Designing a minibinder against an ascorbate-specific EIIA protein

The target is the ascorbate-specific EIIA component from Priestia, part of the bacterial phosphotransferase system (PTS). The site is a helical stretch of its surface with neighboring loops, mixing nonpolar side chains with serines and histidines.

Target sequence: MLIKLLSKNQRIMFEDKPITWVESIEKVSKPLLNESAIKESYVQKMIDNVNDLGPYIVIAPKIALAHARPEDGVNEMGLSLLVSKEPVKFSEKEEHNAQLIFALAATDSVSHLSLLSDLAQIFSDQANIDSLCELRTPEEVLQFISKCLGVVE

The starting 72-residue minibinder: NKELTEAEILEAVREVAEELMPIAKKALKKNPDNPYIIDFFINLLEEILQFAPDDEDIKKLIEEYIEELKSQ

Folding the sequences together gives this model.
């Protein structure tokens, strides 16, 4: 499921310049917006959630999973990834810095839970996170994720 | 209509929680007592619990998994 969603049109992006966490959420959401998988309200809700609830979307060092509820503006299931060269700061704490920023749009709670399991397989190994942060093309990212999930072995 | 029943959501929660624990144990076997792995899976289990309907069996299962990870 993870590879299928990320292999779609322009779902893996790269940023070389320092950006704010708001800018990171906006950028990573753009492919999903452009294909109408999500509404503008979904992007705004993800930003509001971080402001209201803190940086709970930082699920591990270097990794953020931006998401909201399906009713907040999801039309179709989607996943996009932004690989940032510079750490994006979600708070004053260094443990809330992220370089892998996902935007997750799920049409229901079951789809949301299924994607968490896929992500857990990859990110159970810190070395995989470190390696992903160094990749610079969509093809490299897809190849690496496929290897981690055992799809191409 | 795309409304999921409470039973369907509970089944999915159970399935994902049960998938996560073998993955966590495998990762910890490779790197015993790694706090990153422990914290990562606890955070995922807490996320799953947030989506779970109020069900005592599911809450107990997930809390047992979290305690297992904390105790290693």
């Amino acid at each position: 499921m993870l590879i299928k969603l990320l292999s779609k049109n322009q779902r893996i992006m790269f940023e070389d310049k320092p950006i704010t966490w708001v800018e990171s959420i906006e950028k990573v959401s753009k492919p999903l917006l452009n294909e109408s998988a999500i509404k503008e309200s979904y992007v705004q809700k993800m930003i509001d959630n971080v402001n209201d609830l803190g940086p709970y979307i930082v699920i591990a060092p270097k990794i953020a999973l931006a998401h909201a509820r399906p009713e907040d503006g999801v039309n179709e299931m989607g996943l996009s990834l932004l690989v940032s060269k510079e750490p994006v700061k979600f708070s004053e704490k260094e443990e809330h810095n992220a370089q892998l920023i996902f935007a997750l749009a799920a049409t229901d709670s079951v789809s949301h839970l299924s994607l968490l399991s896929d992500l857990a397989q990859i990110f159970s190994d810190q070395a995989n996170i470190d390696s992903l942060c160094e990749l610079r093309t969509p093809e490299e990212v897809l190849q690496f994720i496929s290897k981690c999930l055992g799809v191409v072995e | 209509n795309k409304e999921l029943t409470e039973a369907e959501i509970l089944e999915a929660v159970r399935e994902v929680a049960e998938e996560l624990m073998p993955i966590a144990k495998k990762a910890l076997k490779k790197n015993p007592d790694n706090p990153y792995i422990i914290d990562f899976f606890i955070n995922l289990l807490e996320e799953i619990l947030q989506f779970a309907p109020d069900d005592e069996d599911i809450k107990k299962l997930i809390e047992e998994y979290i305690e297992e990870l904390k105790s290693q």

All structures and effects on binding described here are computed, not measured.

The binder presents two helices. The first meets target V110, L113, S117 and D125, while the second runs from target P61 and F123 toward H67 and H112. Below, residues numbered up to 51 are the binder's, and higher numbers are the target's. Each round is compared with the parent sequence, the best design so far.

1. L4Y changes a loop leucine lying against target D108 and V110, and F51E replaces a second-helix phenylalanine resting on H112. Predicted affinity increases, and both changes enter the parent sequence. Y4 keeps the same partners, while E51 hydrogen-bonds to S109 and H112 and touches L113. A carboxylate plausibly suits these polar side chains better than a phenyl ring does, though either change could be responsible.

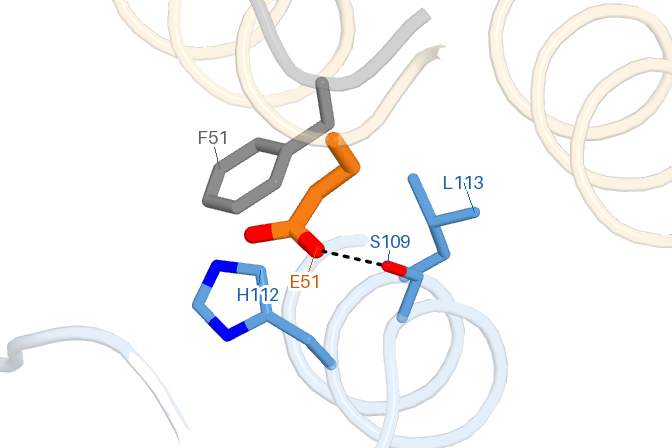
F51E beside target S109, H112 and L113, with the old side chain gray, the new one orange and target residues blue. Here and below, any dashes link polar atoms that lie close in one sampled model; some don't hold up in repeat predictions, and the text doesn't count them.

2. On the first helix, I9M alters a contact with target S109, and E19Y replaces a glutamate hydrogen-bonded to S117. Computed binding goes down. M9 adds V110, and Y19 leans on S117 while bonding to Q121 instead. Losing the S117 bond, or the contact between binder V13 and target L113, may outweigh the additions.

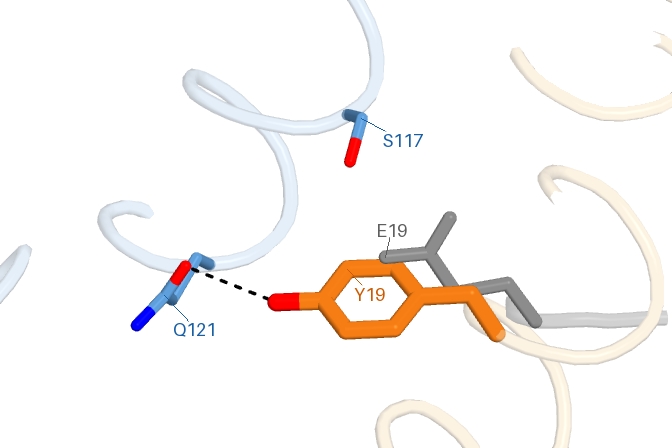
E19Y with target S117 and Q121.

3. Y36Q and F40L remove two rings from the second helix: Y36 touches target P61 and Q126, and F40 sits among I59, A60, A120 and F123. Predicted affinity is about the same, so the parent sequence stays. Q36 retains P61, and L40 retains all but A120. Neither ring appears essential.

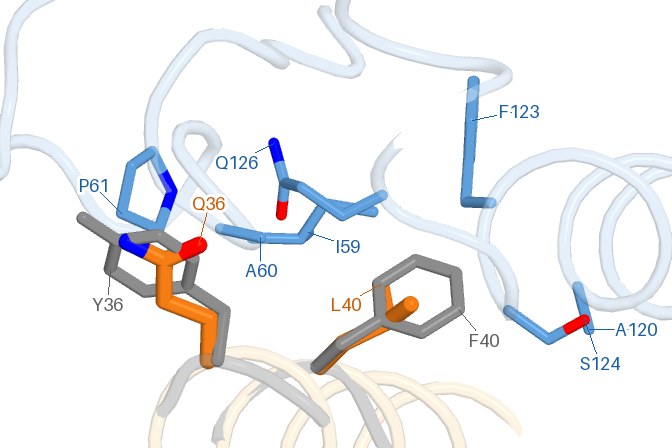
Y36Q and F40L near target I59, A60, P61, F123 and Q126.

4. F40N puts a small amide in place of the ring that meets target I59, A60, A120 and F123. The result is a decrease in predicted affinity. N40 hydrogen-bonds to the I59 backbone but gives up the other partners, and binder F41 and L44 lose contacts too. The new bond probably cannot repay the lost hydrophobic packing.

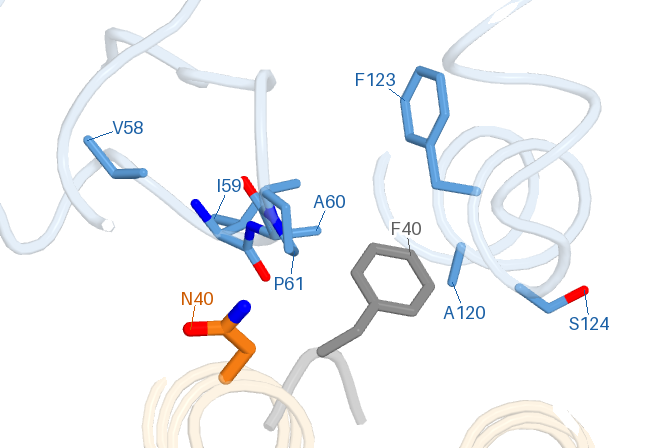
F40N facing target I59, A60, A120 and F123.

5. N34S shortens a loop residue that grazes target Q126, while Y36E replaces the tyrosine against P61 and Q126. Computed binding holds level, and neither change is kept. S34 has no stable partner, but E36 still meets P61, suggesting that this contact accepts quite different side chains.

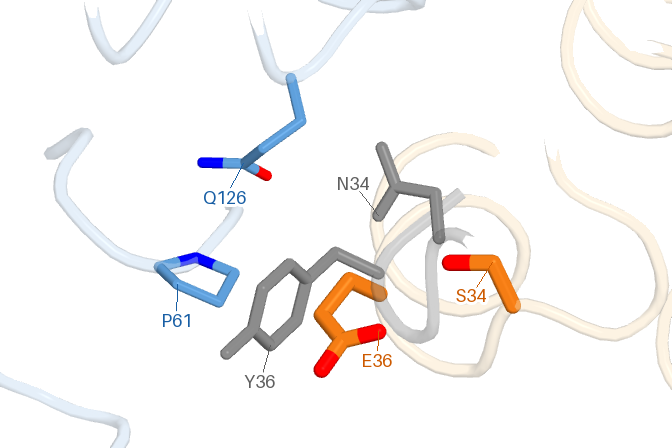
N34S and Y36E with target P61 and Q126.

6. N1K changes the terminal residue touching target T107, and I48F enlarges a second-helix residue against L113. Predicted affinity decreases. K1 makes no lasting contact, while F48 stays on L113. The ring may fit less well than isoleucine, but its effect cannot be separated from the lysine's.

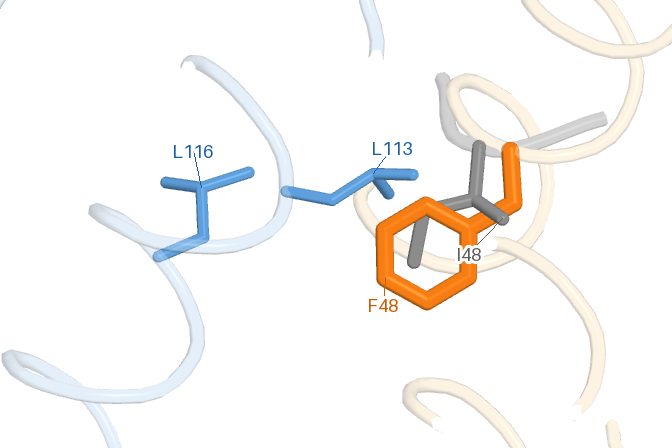
I48F near target L113 and L116, with the old binder laid onto the new pose.

7. E47Q and E51K change two second-helix glutamates, the first hydrogen-bonded to target H67, the second to S109 and H112. Computed binding goes down sharply. Those bonds disappear: Q47 only brushes I59 and L116, and K51 merely rests against H112. This histidine-bearing region seems to prefer an acidic partner to a basic one.

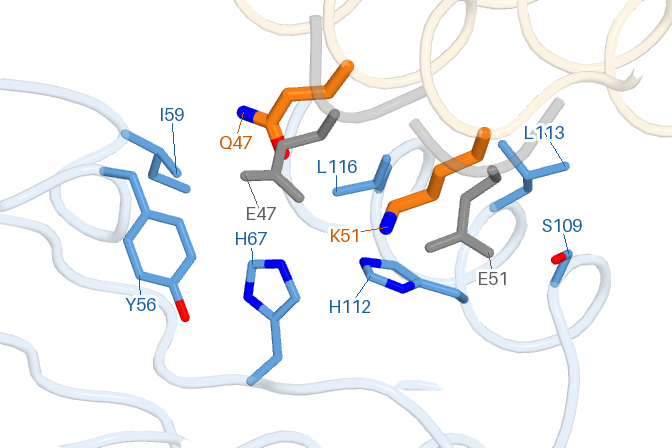
E47Q and E51K among target H67, S109, H112 and L113.

8. F40E introduces a negative charge where phenylalanine contacts target I59, A60, A120 and F123. There is a large decrease in predicted affinity. The binder can no longer be placed reliably, so its contacts are unknown. A likely cause is the cost of stripping water from a carboxylate in a nonpolar patch.

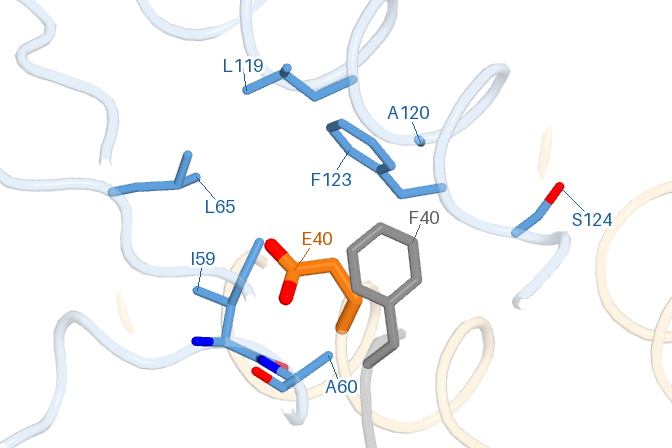
F40E laid onto the earlier design's pose, near target I59, A60, A120 and F123.

9. N1S replaces the asparagine on target T107, and F40L again replaces the ring among I59, A60, A120 and F123. Computed binding goes up, and the parent sequence takes both changes. S1 has no steady partner, L40 holds I59, A60 and F123, and binder I37 now reaches S124. Leucine may let the helix settle differently, but F40L brought no gain alongside Y36Q, so the credit is uncertain.

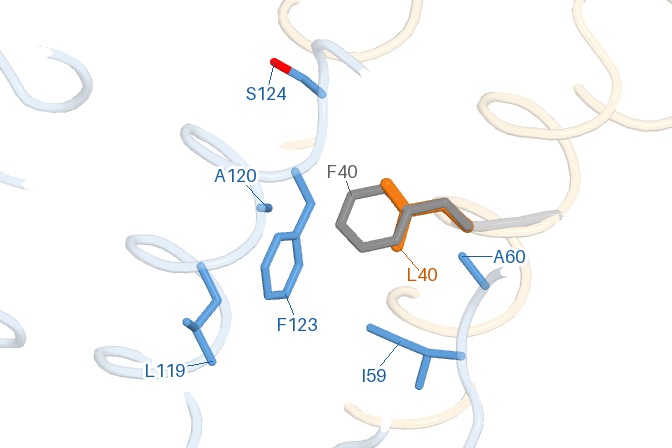
F40L with target I59, A60, F123 and S124.

10. Y4A trims the tyrosine against target D108 and V110, and E51T shortens the glutamate bonded to S109. Predicted affinity decreases with this pair. A4 scarcely reaches V110, and T51 touches S109, H112 and L113 without the hydrogen bond. Either loss could explain the result, despite added contacts from binder E47.

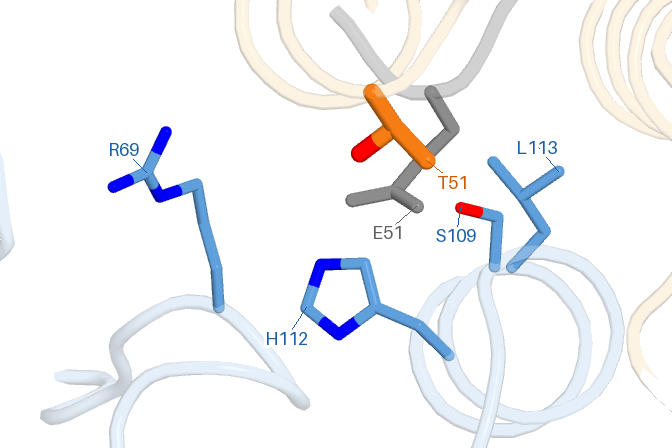
E51T beside target S109, H112 and L113.

11. L20H changes a first-helix leucine just within reach of target A120, and N43S shortens a second-helix asparagine bonded to the I59 backbone. Computed binding drops steeply. The binder adopts a different pose, with H20 bonded to S117 and S43 lacking a stable contact. N43 may help hold the helix in register, although the histidine could also drive the shift.

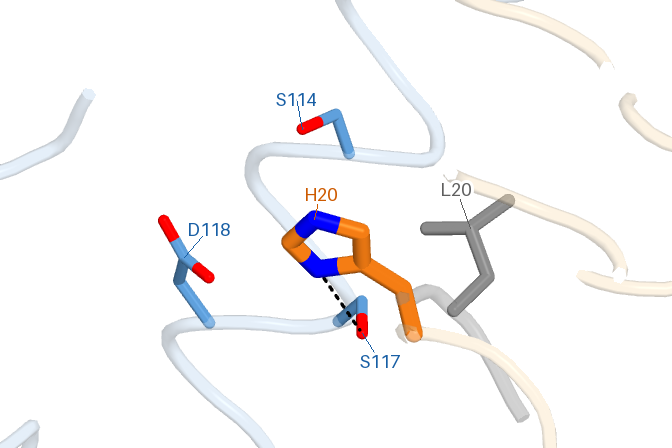
L20H near target S114, S117 and D118, with the old binder laid onto the new pose.

12. L20I revisits the leucine near target A120, and N34H changes a loop residue that has no steady partner in this parent sequence. Predicted affinity hardly moves, and the pair is not kept. I20 sits against A120, H34 skims Q126, and binder Y36 gains contacts with Q126 and I129. These extra contacts bring no evident benefit.

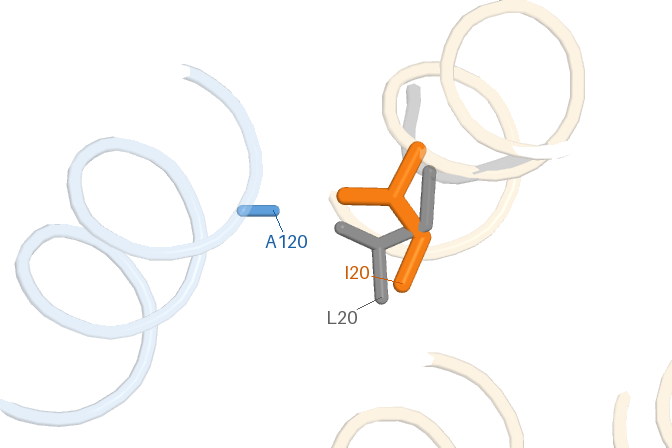
L20I next to target A120.

13. Q50E adds a charge to a second-helix residue in glancing contact with target R69. Computed binding is essentially unchanged, and the parent sequence stands. E50 remains at the edge of the arginine's reach, probably too distant for a useful salt bridge.

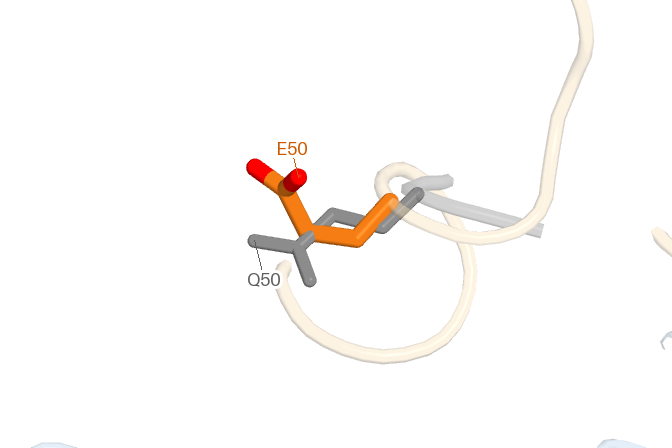
Q50E, with no target residue close enough to be drawn.

14. F41P replaces a second-helix ring lying on target A120 and S124. Predicted affinity decreases greatly, and no dependable pose emerges. Proline removes the ring and lacks the backbone NH that helical hydrogen bonding uses, so it may distort the whole binding helix.

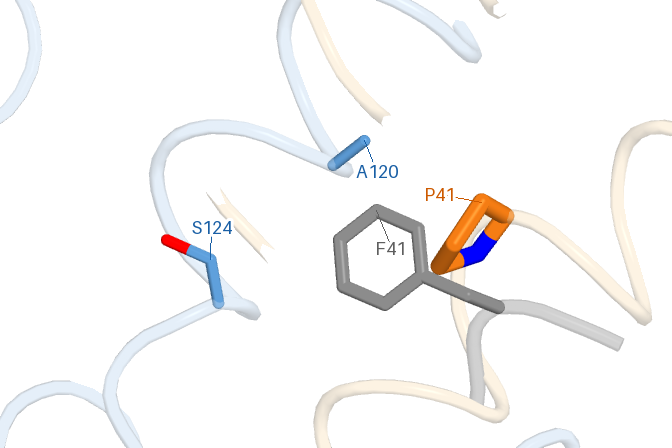
F41P laid onto the earlier design's pose, beside target A120 and S124.

15. E47Q, now alone, neutralizes the glutamate bonded to target H67. Computed binding stays about level, and E47 is retained. Q47 makes only faint contacts, while binder E51 gains a bond to H112. This points to E51K, or the combination, as the problem in round 7, though the parent sequence has since changed.

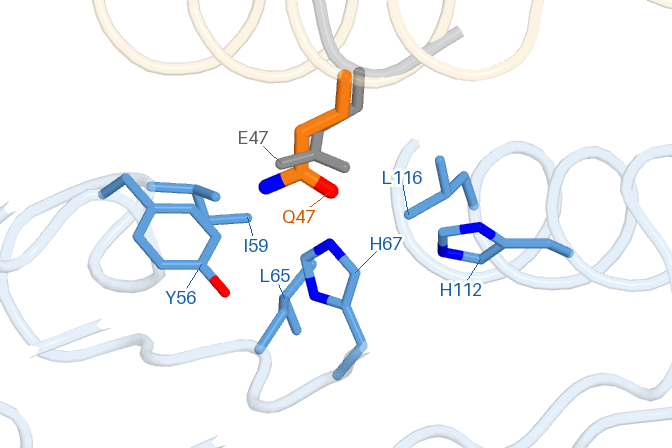
E47Q among target I59, H67, H112 and L116.

16. E19K reverses the charge of the residue bonded to target S117, and L40R replaces the leucine against I59, A60 and F123. Computed binding goes down. K19 loses its hydrogen bond, while R40 leaves I59 and bonds to Q126 and the F123 backbone. Arginine's length may let its charge escape the nonpolar patch, but lost packing or the lost S117 bond could still be costly.

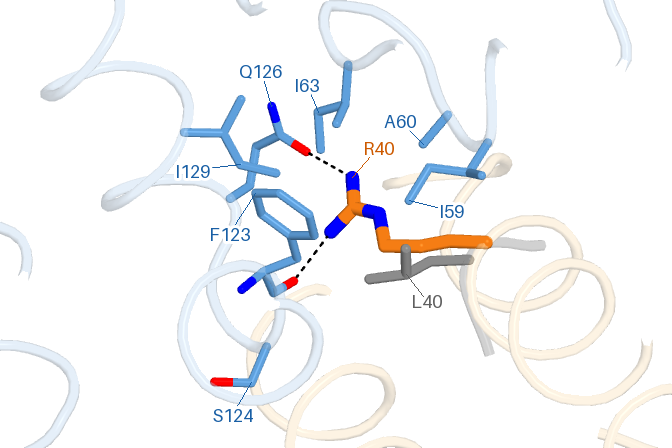
L40R with target I59, A60, F123 and Q126.

17. F41Y adds a hydroxyl to the ring on target A120 and S124. Predicted affinity increases, and the change is kept. Y41 still lies on A120 and hydrogen-bonds to the backbone of A120 and S124. Nearby, binder K30 meets D125 and N31 bonds to the backbone of S124 and Q126. The hydroxyl likely adds polar anchoring while the ring continues to pack.

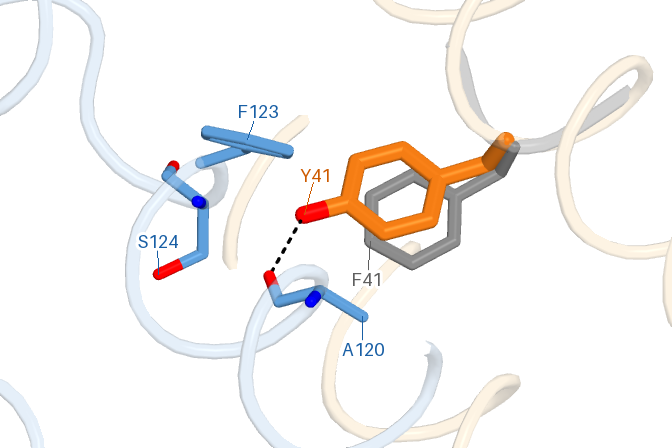
F41Y beside target A120, F123 and S124.

The best design comes from round 17 and carries N1S, L4Y, F40L, F41Y and F51E. Its predicted affinity is far higher than the starting design's, and its interface is modelled with confidence.

Final sequence: SKEYTEAEILEAVREVAEELMPIAKKALKKNPDNPYIIDLYINLLEEILQEAPDDEDIKKLIEEYIEELKSQ

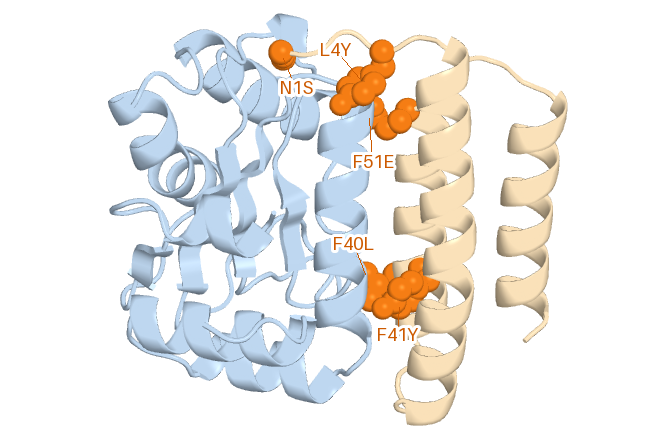
The final complex, with the target pale blue, the binder pale orange and side chains that differ from the start as orange spheres.

The predictions favor a binder whose second helix combines nonpolar packing with well-placed hydrogen bonds. Position 40 wants a hydrophobic side chain, leucine or phenylalanine, against target I59, A60 and F123. Position 41 favors tyrosine, which reaches the target backbone and is the only gain traced to a single change. Glutamate at 51 appears to suit target S109 and H112. Paired changes also support, less directly, keeping a large residue at 4, glutamate at 19, asparagine at 43 and isoleucine at 48.

Positions 34, 36, 47 and 50 tolerate the substitutions tried. The predictions argue against polar or charged residues at 40, proline at 41 and, probably, a positive charge at 51.